Side-chain changes in a minibinder against a Runella Hpt domain

The site on this Hpt domain-containing protein from Runella poses a problem of mixed chemistry. Its helices present methionine, proline and aromatic side chains among acidic and basic ones, so a binder must cover nonpolar surface while accommodating nearby charges. Each effect described here rests on how a computer model rates the interface, and neither structures nor outcomes are measured.

Target sequence: MIDYNRLQQIYGDDKSYIAEMFETFLQDALPDFGLIPDFIVRQDWGSLAQLIHKVKPSLGMVGLSDLEEQLNEIEMRAKTNPNASQIEALWQSAQGDLEKAVIILRDTMTKF

Starting binder, 68 residues: ERRRRRRRAEDEELERAAREFIEEYVPPMSDFAYIFLEKMLERFREGGPASRRQLEAVFEFFYDRLRQ

Predicted structure:
């Protein structure tokens, strides 16, 4: 679900700017999310937290505020009290939501 | 005229602060944030009142998220 209040706060009504940022997310940020499963399987919680910290703001920049919070929860657990099955479950839910979000971002861009 | 000169100086200061933030916080931690901020700086250099507000909003957004 796209947080249009966030998009207005950052970009105003500049739809071409929003579309450029959606494209930047899809091309440049989204591939890095694909690294997350490997760190979870390896239980490399330090690298997981660092990767999520790096990519998490990209979700907010394209209005995926709920996903940003989901990733923030994974990052915090990896830093403080990691549990492999809990982190995997949180990631599977976020991954499913991310797949849906990609479809929504692309569809929204066609309506600009 | 005096307002234009002051405003241009303020815009240059804001761009320098954003560049320093990008270089200080971003490259070792987030290639993506770097790409986004570079695109926003390009838009900012093109001018206009909305561009300053947009840059300030993004600067605050990334500052809050990356300084953790």
């Amino acid at each position: 679900m796209i947080d249009y209040n966030r998009l207005q706060q950052i970009y105003g009504d500049d739809k071409s700017y929003i579309a450029e940022m959606f494209e930047t997310f899809l091309q440049d940020a989204l591939p890095d999310f694909g690294l997350i499963p490997d760190f979870i399987v390896r239980q490399d919680w330090g690298s997981l937290a660092q990767l999520i910290h790096k990519v998490k703001p990209s979700l907010g920049m394209v209005g995926l505020s709920d996903l940003e919070e989901q990733l923030n929860e994974i990052e915090m657990r990896a830093k403080t009290n990691p549990n492999a099955s809990q982190i995997e479950a949180l990631w599977q839910s976020a991954q499913g939501d991310l797949e849906k979000a990609v479809i929504i971002l692309r569809d929204t861009m066609t309506k600009f | 005229e005096r307002r234009r000169r002051r405003r241009r100086a303020e815009d240059e200061e804001l761009e320098r602060a954003a560049r320093e933030f990008i270089e200080e916080y971003v490259p070792p931690m987030s290639d993506f944030a770097y790409i986004f901020l570079e695109k926003m700086l390009e838009r900012f250099r093109e001018g206009g009142p909305a561009s300053r507000r947009q840059l300030e909003a993004v600067f605050e957004f990334f500052y809050d998220r990356l300084r953790q």

The starting binder has no reliably predicted placement. Each mutant is made from and compared with the template, the best design so far. Changes are always in the binder, and target residues are identified as such.

1. Glutamate in place of both Pro28 and Ala50 comes out ahead in the prediction. The binder acquires a defined placement, with Glu28 in helix 1 grazing target His53 and Lys54, and Glu50 in helix 3 grazing target Gly12. Such light contacts hardly explain the gain. This mutant becomes the template.

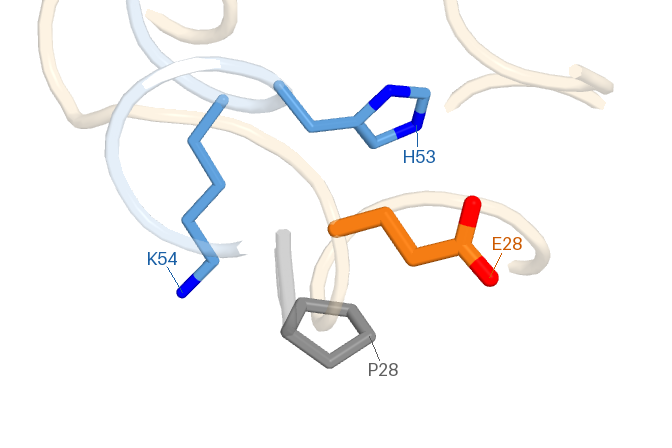
Glutamate replacing Pro28 near target His53 and Lys54, with the old side chain gray, the new orange and the target blue. Each close-up shows one of several predicted models, with close polar atoms joined by dashes; the text follows the consensus of the predictions, so the two can differ.

2. Leucine in place of Arg65, with alanine in place of Gln68, is computed to be unfavorable, and the placement becomes uncertain. Arg65 in helix 3 had packed against target Pro57 and formed a salt bridge with target Glu68, which leucine cannot do. The terminal Gln68 had only brushed target His53.

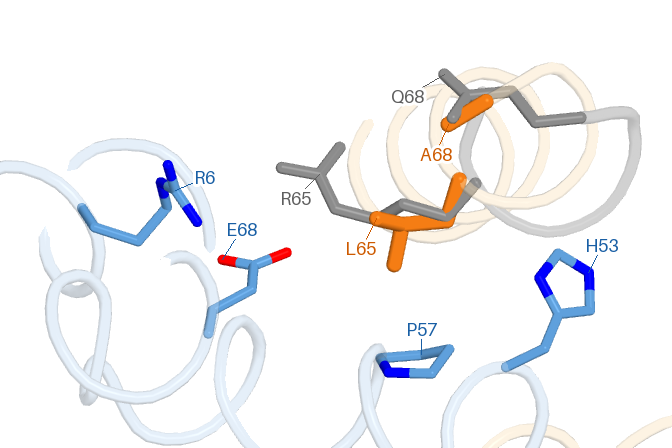
Leu65 and Ala68, with target Arg6, His53, Pro57 and Glu68.

3. Leucine in place of Phe36 and histidine in place of Phe61 are together expected to enhance affinity. Leu36 in helix 2 keeps target Met21 and Met61 but gives up Tyr11. His61 in helix 3 still packs on target Gly60 and Met61, and hydrogen-bonds to target Arg6 and the Pro57 backbone, where phenylalanine could only pack. Both changes enter the template.

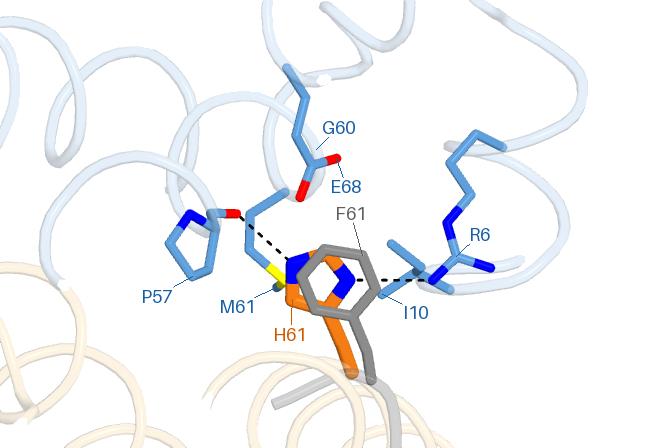
Histidine replacing Phe61, with target Arg6, Pro57, Gly60 and Met61.

4. With tryptophan in place of Ser30 and glutamine in place of Phe32, the mutant falls far behind in the prediction. Phe32 in helix 2 had covered target Thr24, Phe25, Ala29, Ser58 and Met61, a largely nonpolar patch of which polar glutamine retains only Ala29. In the loop, Trp30 loses the serine's contacts with target Lys54 and Val55.

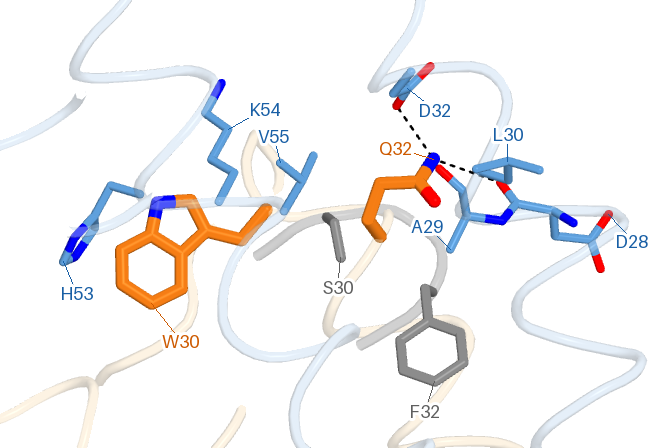
Trp30 and Gln32, with target Ala29, Asp32, Lys54 and Val55.

5. Valine in place of Arg53 and tryptophan in place of Phe62, both in helix 3, are expected to reduce affinity. Valine cannot supply the arginine's hydrogen bond to the backbone of target Gln9. Trp62 keeps target Pro57 and Met61 and adds Ser58, without a net benefit for the pair.

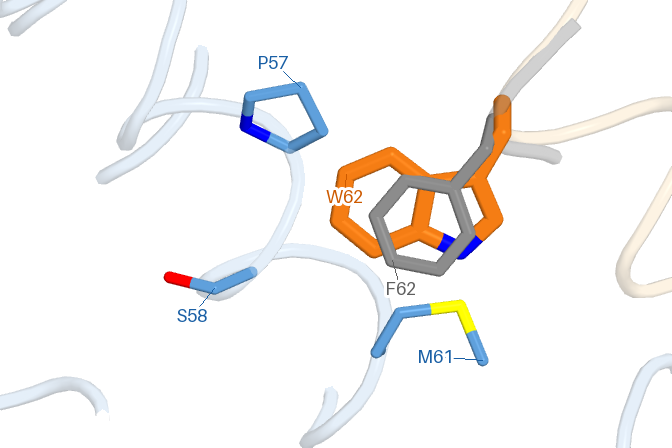
Tryptophan replacing Phe62, with target Pro57, Ser58 and Met61.

6. Aspartate in place of His61, with lysine in place of Arg65, is computed to be strongly unfavorable. Asp61 forms a salt bridge with target Arg6 but loses the bond to the Pro57 backbone and the packing on Gly60 and Met61. Because Lys65 preserves the bridge to target Glu68, the missing ring is the likelier cause.

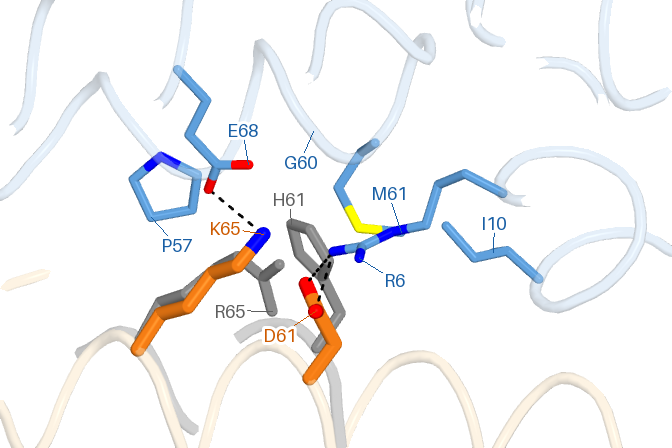
Asp61 and Lys65, with target Arg6, Pro57, Met61 and Glu68.

7. Isoleucine in place of Phe32 and asparagine in place of Arg43 come out behind in the prediction. Ile32 is nonpolar and keeps target Thr24, Phe25 and Ala29, but no longer reaches Ser58 or Met61. Neutral Asn43 in helix 2 stays against target Tyr17 while forfeiting a salt bridge with Asp14.

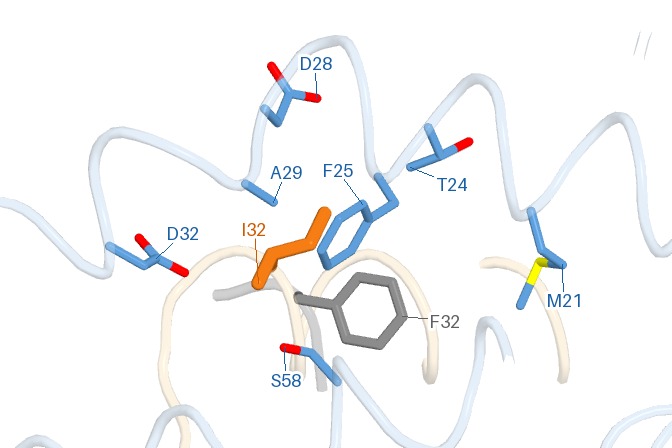
Isoleucine replacing Phe32, with target Thr24, Phe25, Ala29 and Ser58.

8. Arginine in place of Phe32, with serine in place of Leu66, is expected to reduce affinity sharply. No reliable placement remains. A charge probably suits the phenylalanine's nonpolar patch poorly, though the second change may also disturb the end of helix 3, where the Leu66 backbone had bonded to target His53.

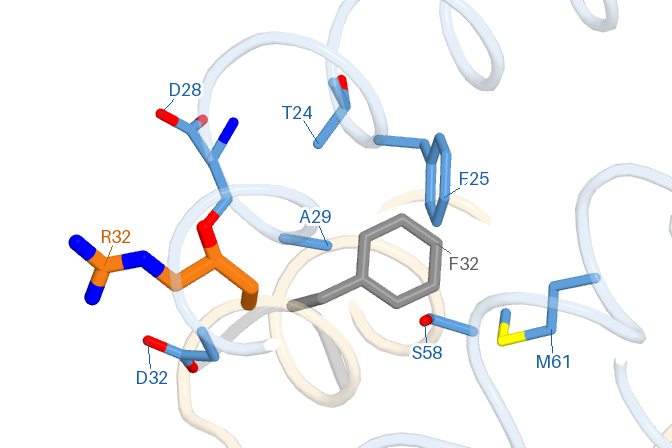
Arginine replacing Phe32, with target Phe25, Ala29, Ser58 and Met61.

9. Leucine in place of Phe32 and tryptophan in place of Phe62 leave the mutant far behind in the prediction. Leu32 retains most of the patch, and Trp62 again adds target Ser58. However, binder residues 32 and 36 both lose target Met61, suggesting that helix 2 sits less well.

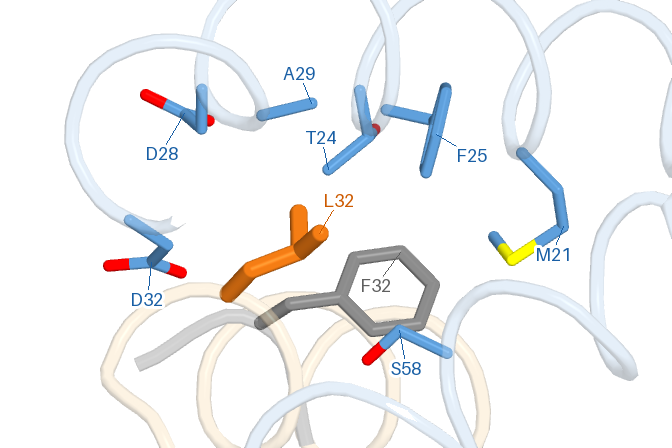
Leucine replacing Phe32, with target Thr24, Phe25, Ala29 and Ser58.

10. Arginine in place of Ile35, with valine in place of Ala57, is computed to be favorable. In helix 2, isoleucine had merely packed against target Asp28, whereas Arg35 answers its charge with a salt bridge. Val57 in helix 3 offers target Ile10 a larger nonpolar neighbor. Both changes are carried forward, although binder Arg43 loses its bridge to target Asp14.

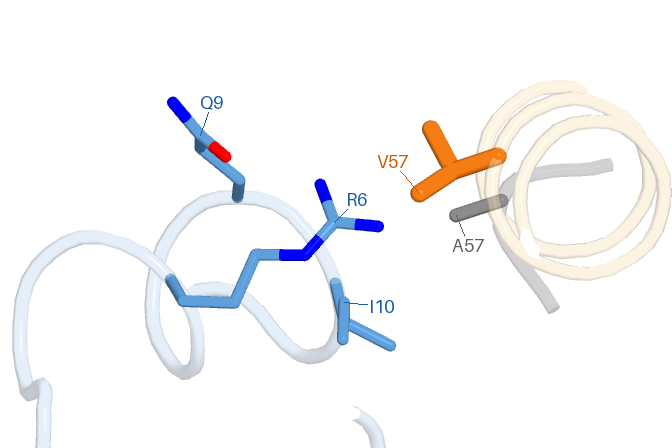
Valine replacing Ala57, with target Arg6, Gln9 and Ile10.

11. Methionine in place of Phe32 and tyrosine in place of Arg53 are expected to reduce affinity greatly. Flexible Met32 keeps target Phe25, Ala29 and Ser58 but misses Thr24 and Met61. Tyr53 only grazes target Gln9, without the arginine's hydrogen bond.

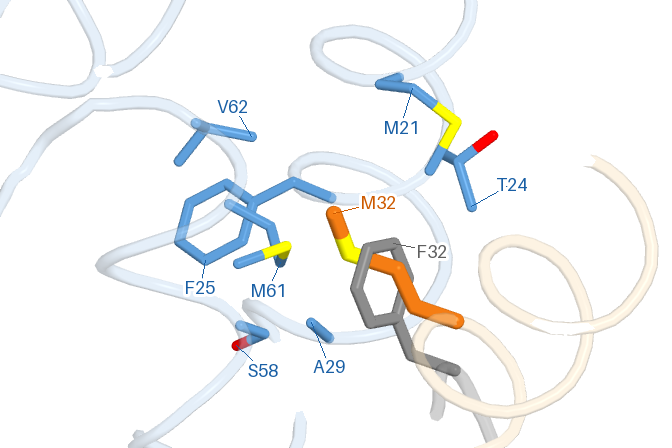
Methionine replacing Phe32, with target Thr24, Phe25, Ser58 and Met61.

12. Valine in place of Phe62, with isoleucine in place of Leu66, proves highly unfavorable in the computation, and the placement is again uncertain. Valine may be too small to cover target Pro57 and Met61 as the ring did. Both new residues are also β-branched, which could destabilize helix 3.

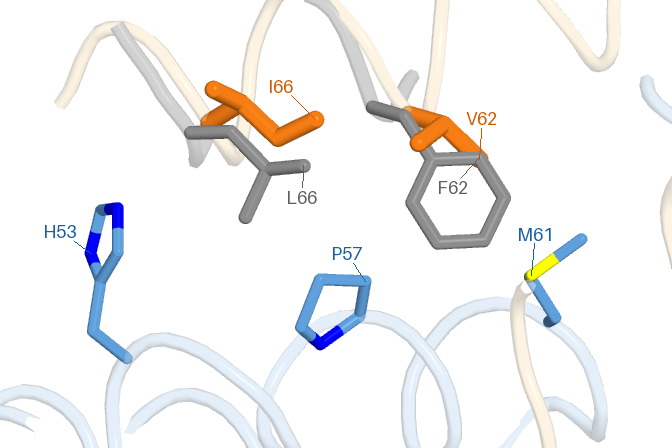
Val62 and Ile66, with target His53, Pro57 and Met61.

13. Alanine in place of Val58 and valine in place of Arg65 come out far behind in the prediction. Ala58 in helix 3 scarcely reaches target Met61, on which Val58 had packed. Val65 lies against target Lys56 and Pro57 but has no charge for Glu68, and the binder's backbone bonds to target His53 and Lys54 disappear.

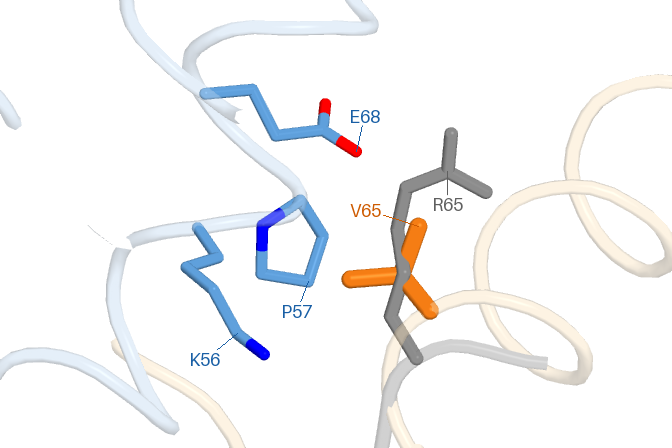
Valine replacing Arg65, with target Lys56, Pro57 and Glu68.

14. Alanine in place of Phe32, with glutamate in place of Arg35, is expected to reduce affinity. Ala32 touches only target Asp28 and Ala29, and Glu35 sets a negative charge beside that aspartate. New hydrogen bonds from binder Ser30 to the target Lys54 backbone may explain why the loss is not larger.

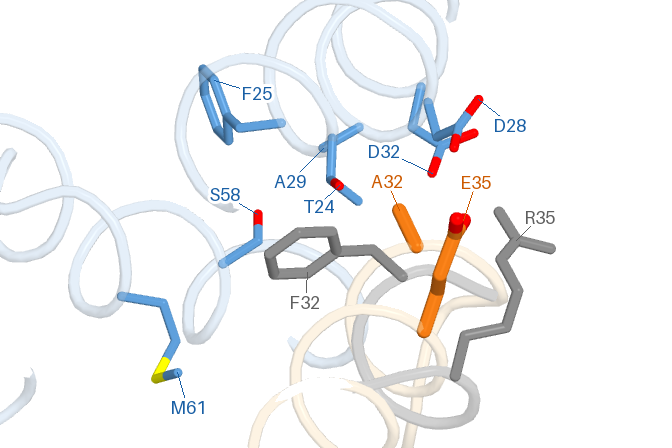
Ala32 and Glu35, with target Thr24, Phe25, Asp28 and Ala29.

15. Methionine in place of Leu66 and histidine in place of Gln68 are computed to be very unfavorable. Met66 loses the backbone hydrogen bond to target His53, while His68, like the glutamine, only skims target His53 and Lys79. Leucine may help position the backbone, but the contacts explain little of so large a drop.

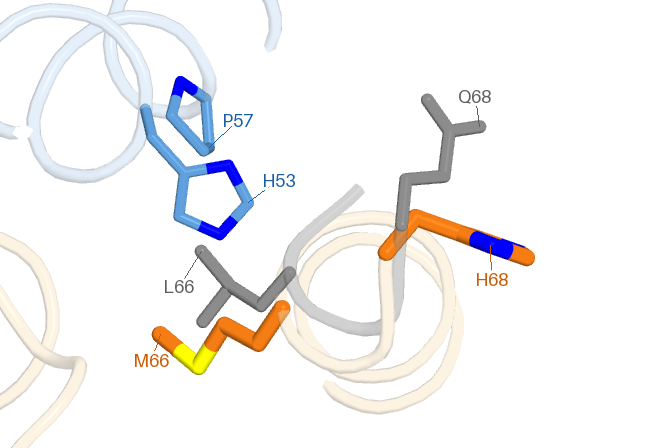
Met66 and His68, with target His53 and Pro57.

16. Methionine in place of Glu28, alanine in place of Met29, leucine in place of Arg65 and asparagine in place of Gln68 put the mutant far behind in the prediction. The binder shifts on the target. Met28 trades a hydrogen bond with target His53 for packing on Gln50, and Leu65 exchanges the bridge to target Glu68 for contact with Met61. Binder residues 29 and 68 remain peripheral.

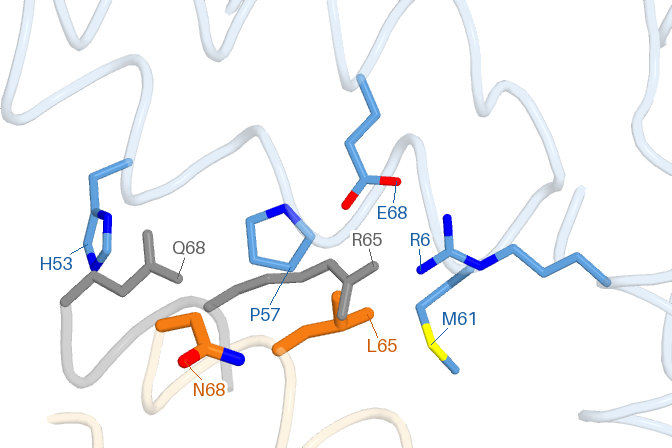
Leu65 and Asn68, with target His53, Pro57, Met61 and Glu68.

17. Isoleucine in place of Arg43, with histidine in place of Arg65, is expected to reduce affinity markedly. Ile43 keeps the packing on target Tyr17. His65 still contacts target Pro57 but, being mostly neutral, offers target Glu68 only a hydrogen bond, plausibly a poor substitute for the salt bridge.

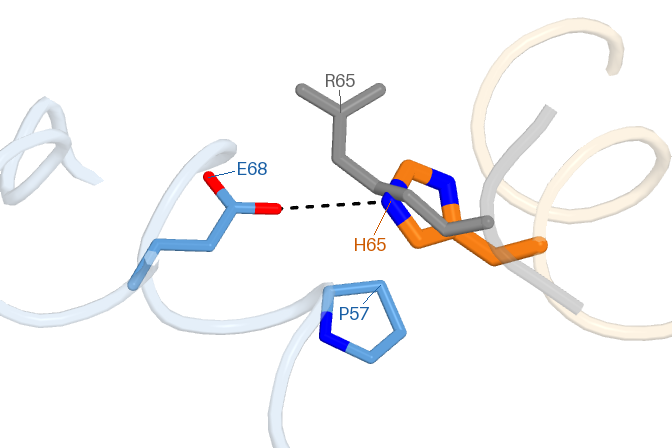
Histidine replacing Arg65, with target Pro57 and Glu68.

18. Asparagine in place of Ser30, alanine in place of Met40, glutamine in place of Glu42 and tyrosine in place of Phe62 come out ahead in the prediction. Asn30 packs on target Lys54, which serine had only grazed in this template, and Tyr62 keeps a ring on target Pro57 and Met61. In helix 2, Ala40 largely withdraws from target Tyr17, Gln42 makes no lasting contact, and the unchanged Phe32 now reaches target Val62. No single change can be credited, and all four join the template.

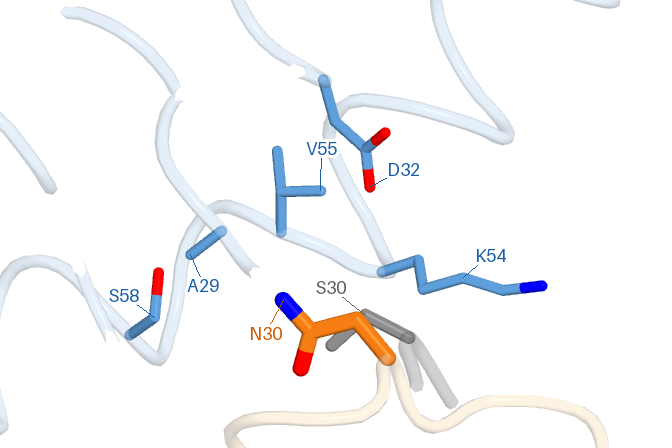
Asparagine replacing Ser30, with target Asp32, Lys54 and Val55.

19. Arginine in place of Met29, tyrosine in place of Asn30, tryptophan in place of Phe32 and glutamine in place of Lys39 are computed to be strongly unfavorable. The placement is no longer reliable. The larger rings may crowd the interface, and glutamine cannot reproduce the salt bridge from Lys39 in helix 2 to target Glu20.

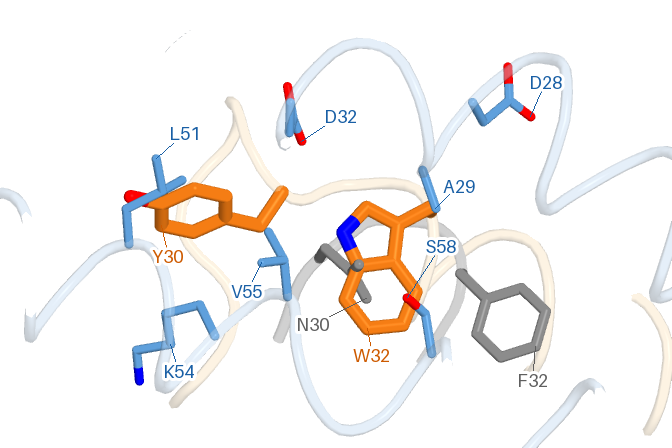
Tyr30 and Trp32, with target Ala29, Asp32, Lys54 and Ser58.

Mutant 18 is the best design overall, far ahead of the start in the prediction and with a confidently modelled interface.

Final sequence: ERRRRRRRAEDEELERAAREFIEEYVPEMNDFAYRLLEKALQRFREGGPESRRQLEVVFEHYYDRLRQ

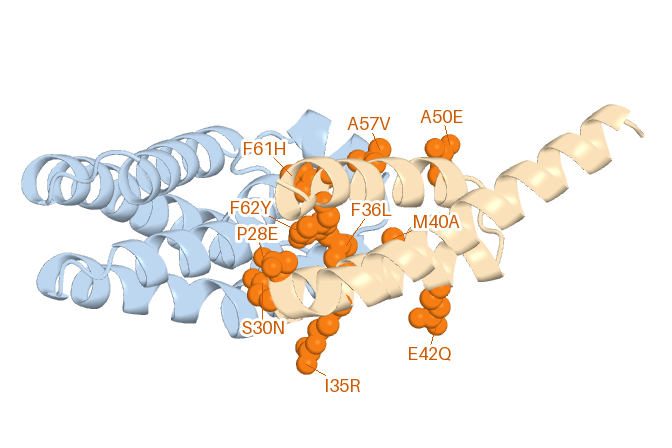
The final complex, with the target pale blue, the binder pale orange and side chains differing from the start as orange spheres.

For this target, the predictions favor a nonpolar center around target Met61. Binder Phe32 spans the patch from target Met21 and Phe25 to Met61 and Val62, and every mutant replacing it falls behind, although each carries other changes. Leucine at binder position 36, histidine at 61 and phenylalanine or tyrosine at 62 complete the cover, while Val57 meets target Ile10.

At the rim, the predictions favor positive side chains: binder Arg35 facing target Asp28, Lys39 facing Glu20, Arg43 facing Asp14 and Arg65 facing Glu68. Binder Arg53 and the backbones of Pro27 and Leu66 add hydrogen bonds. They disfavor mutants that replace Arg53 or Leu66, remove the charge at binder position 65, place an acid at 35 or 61, or put a bulky ring at 30.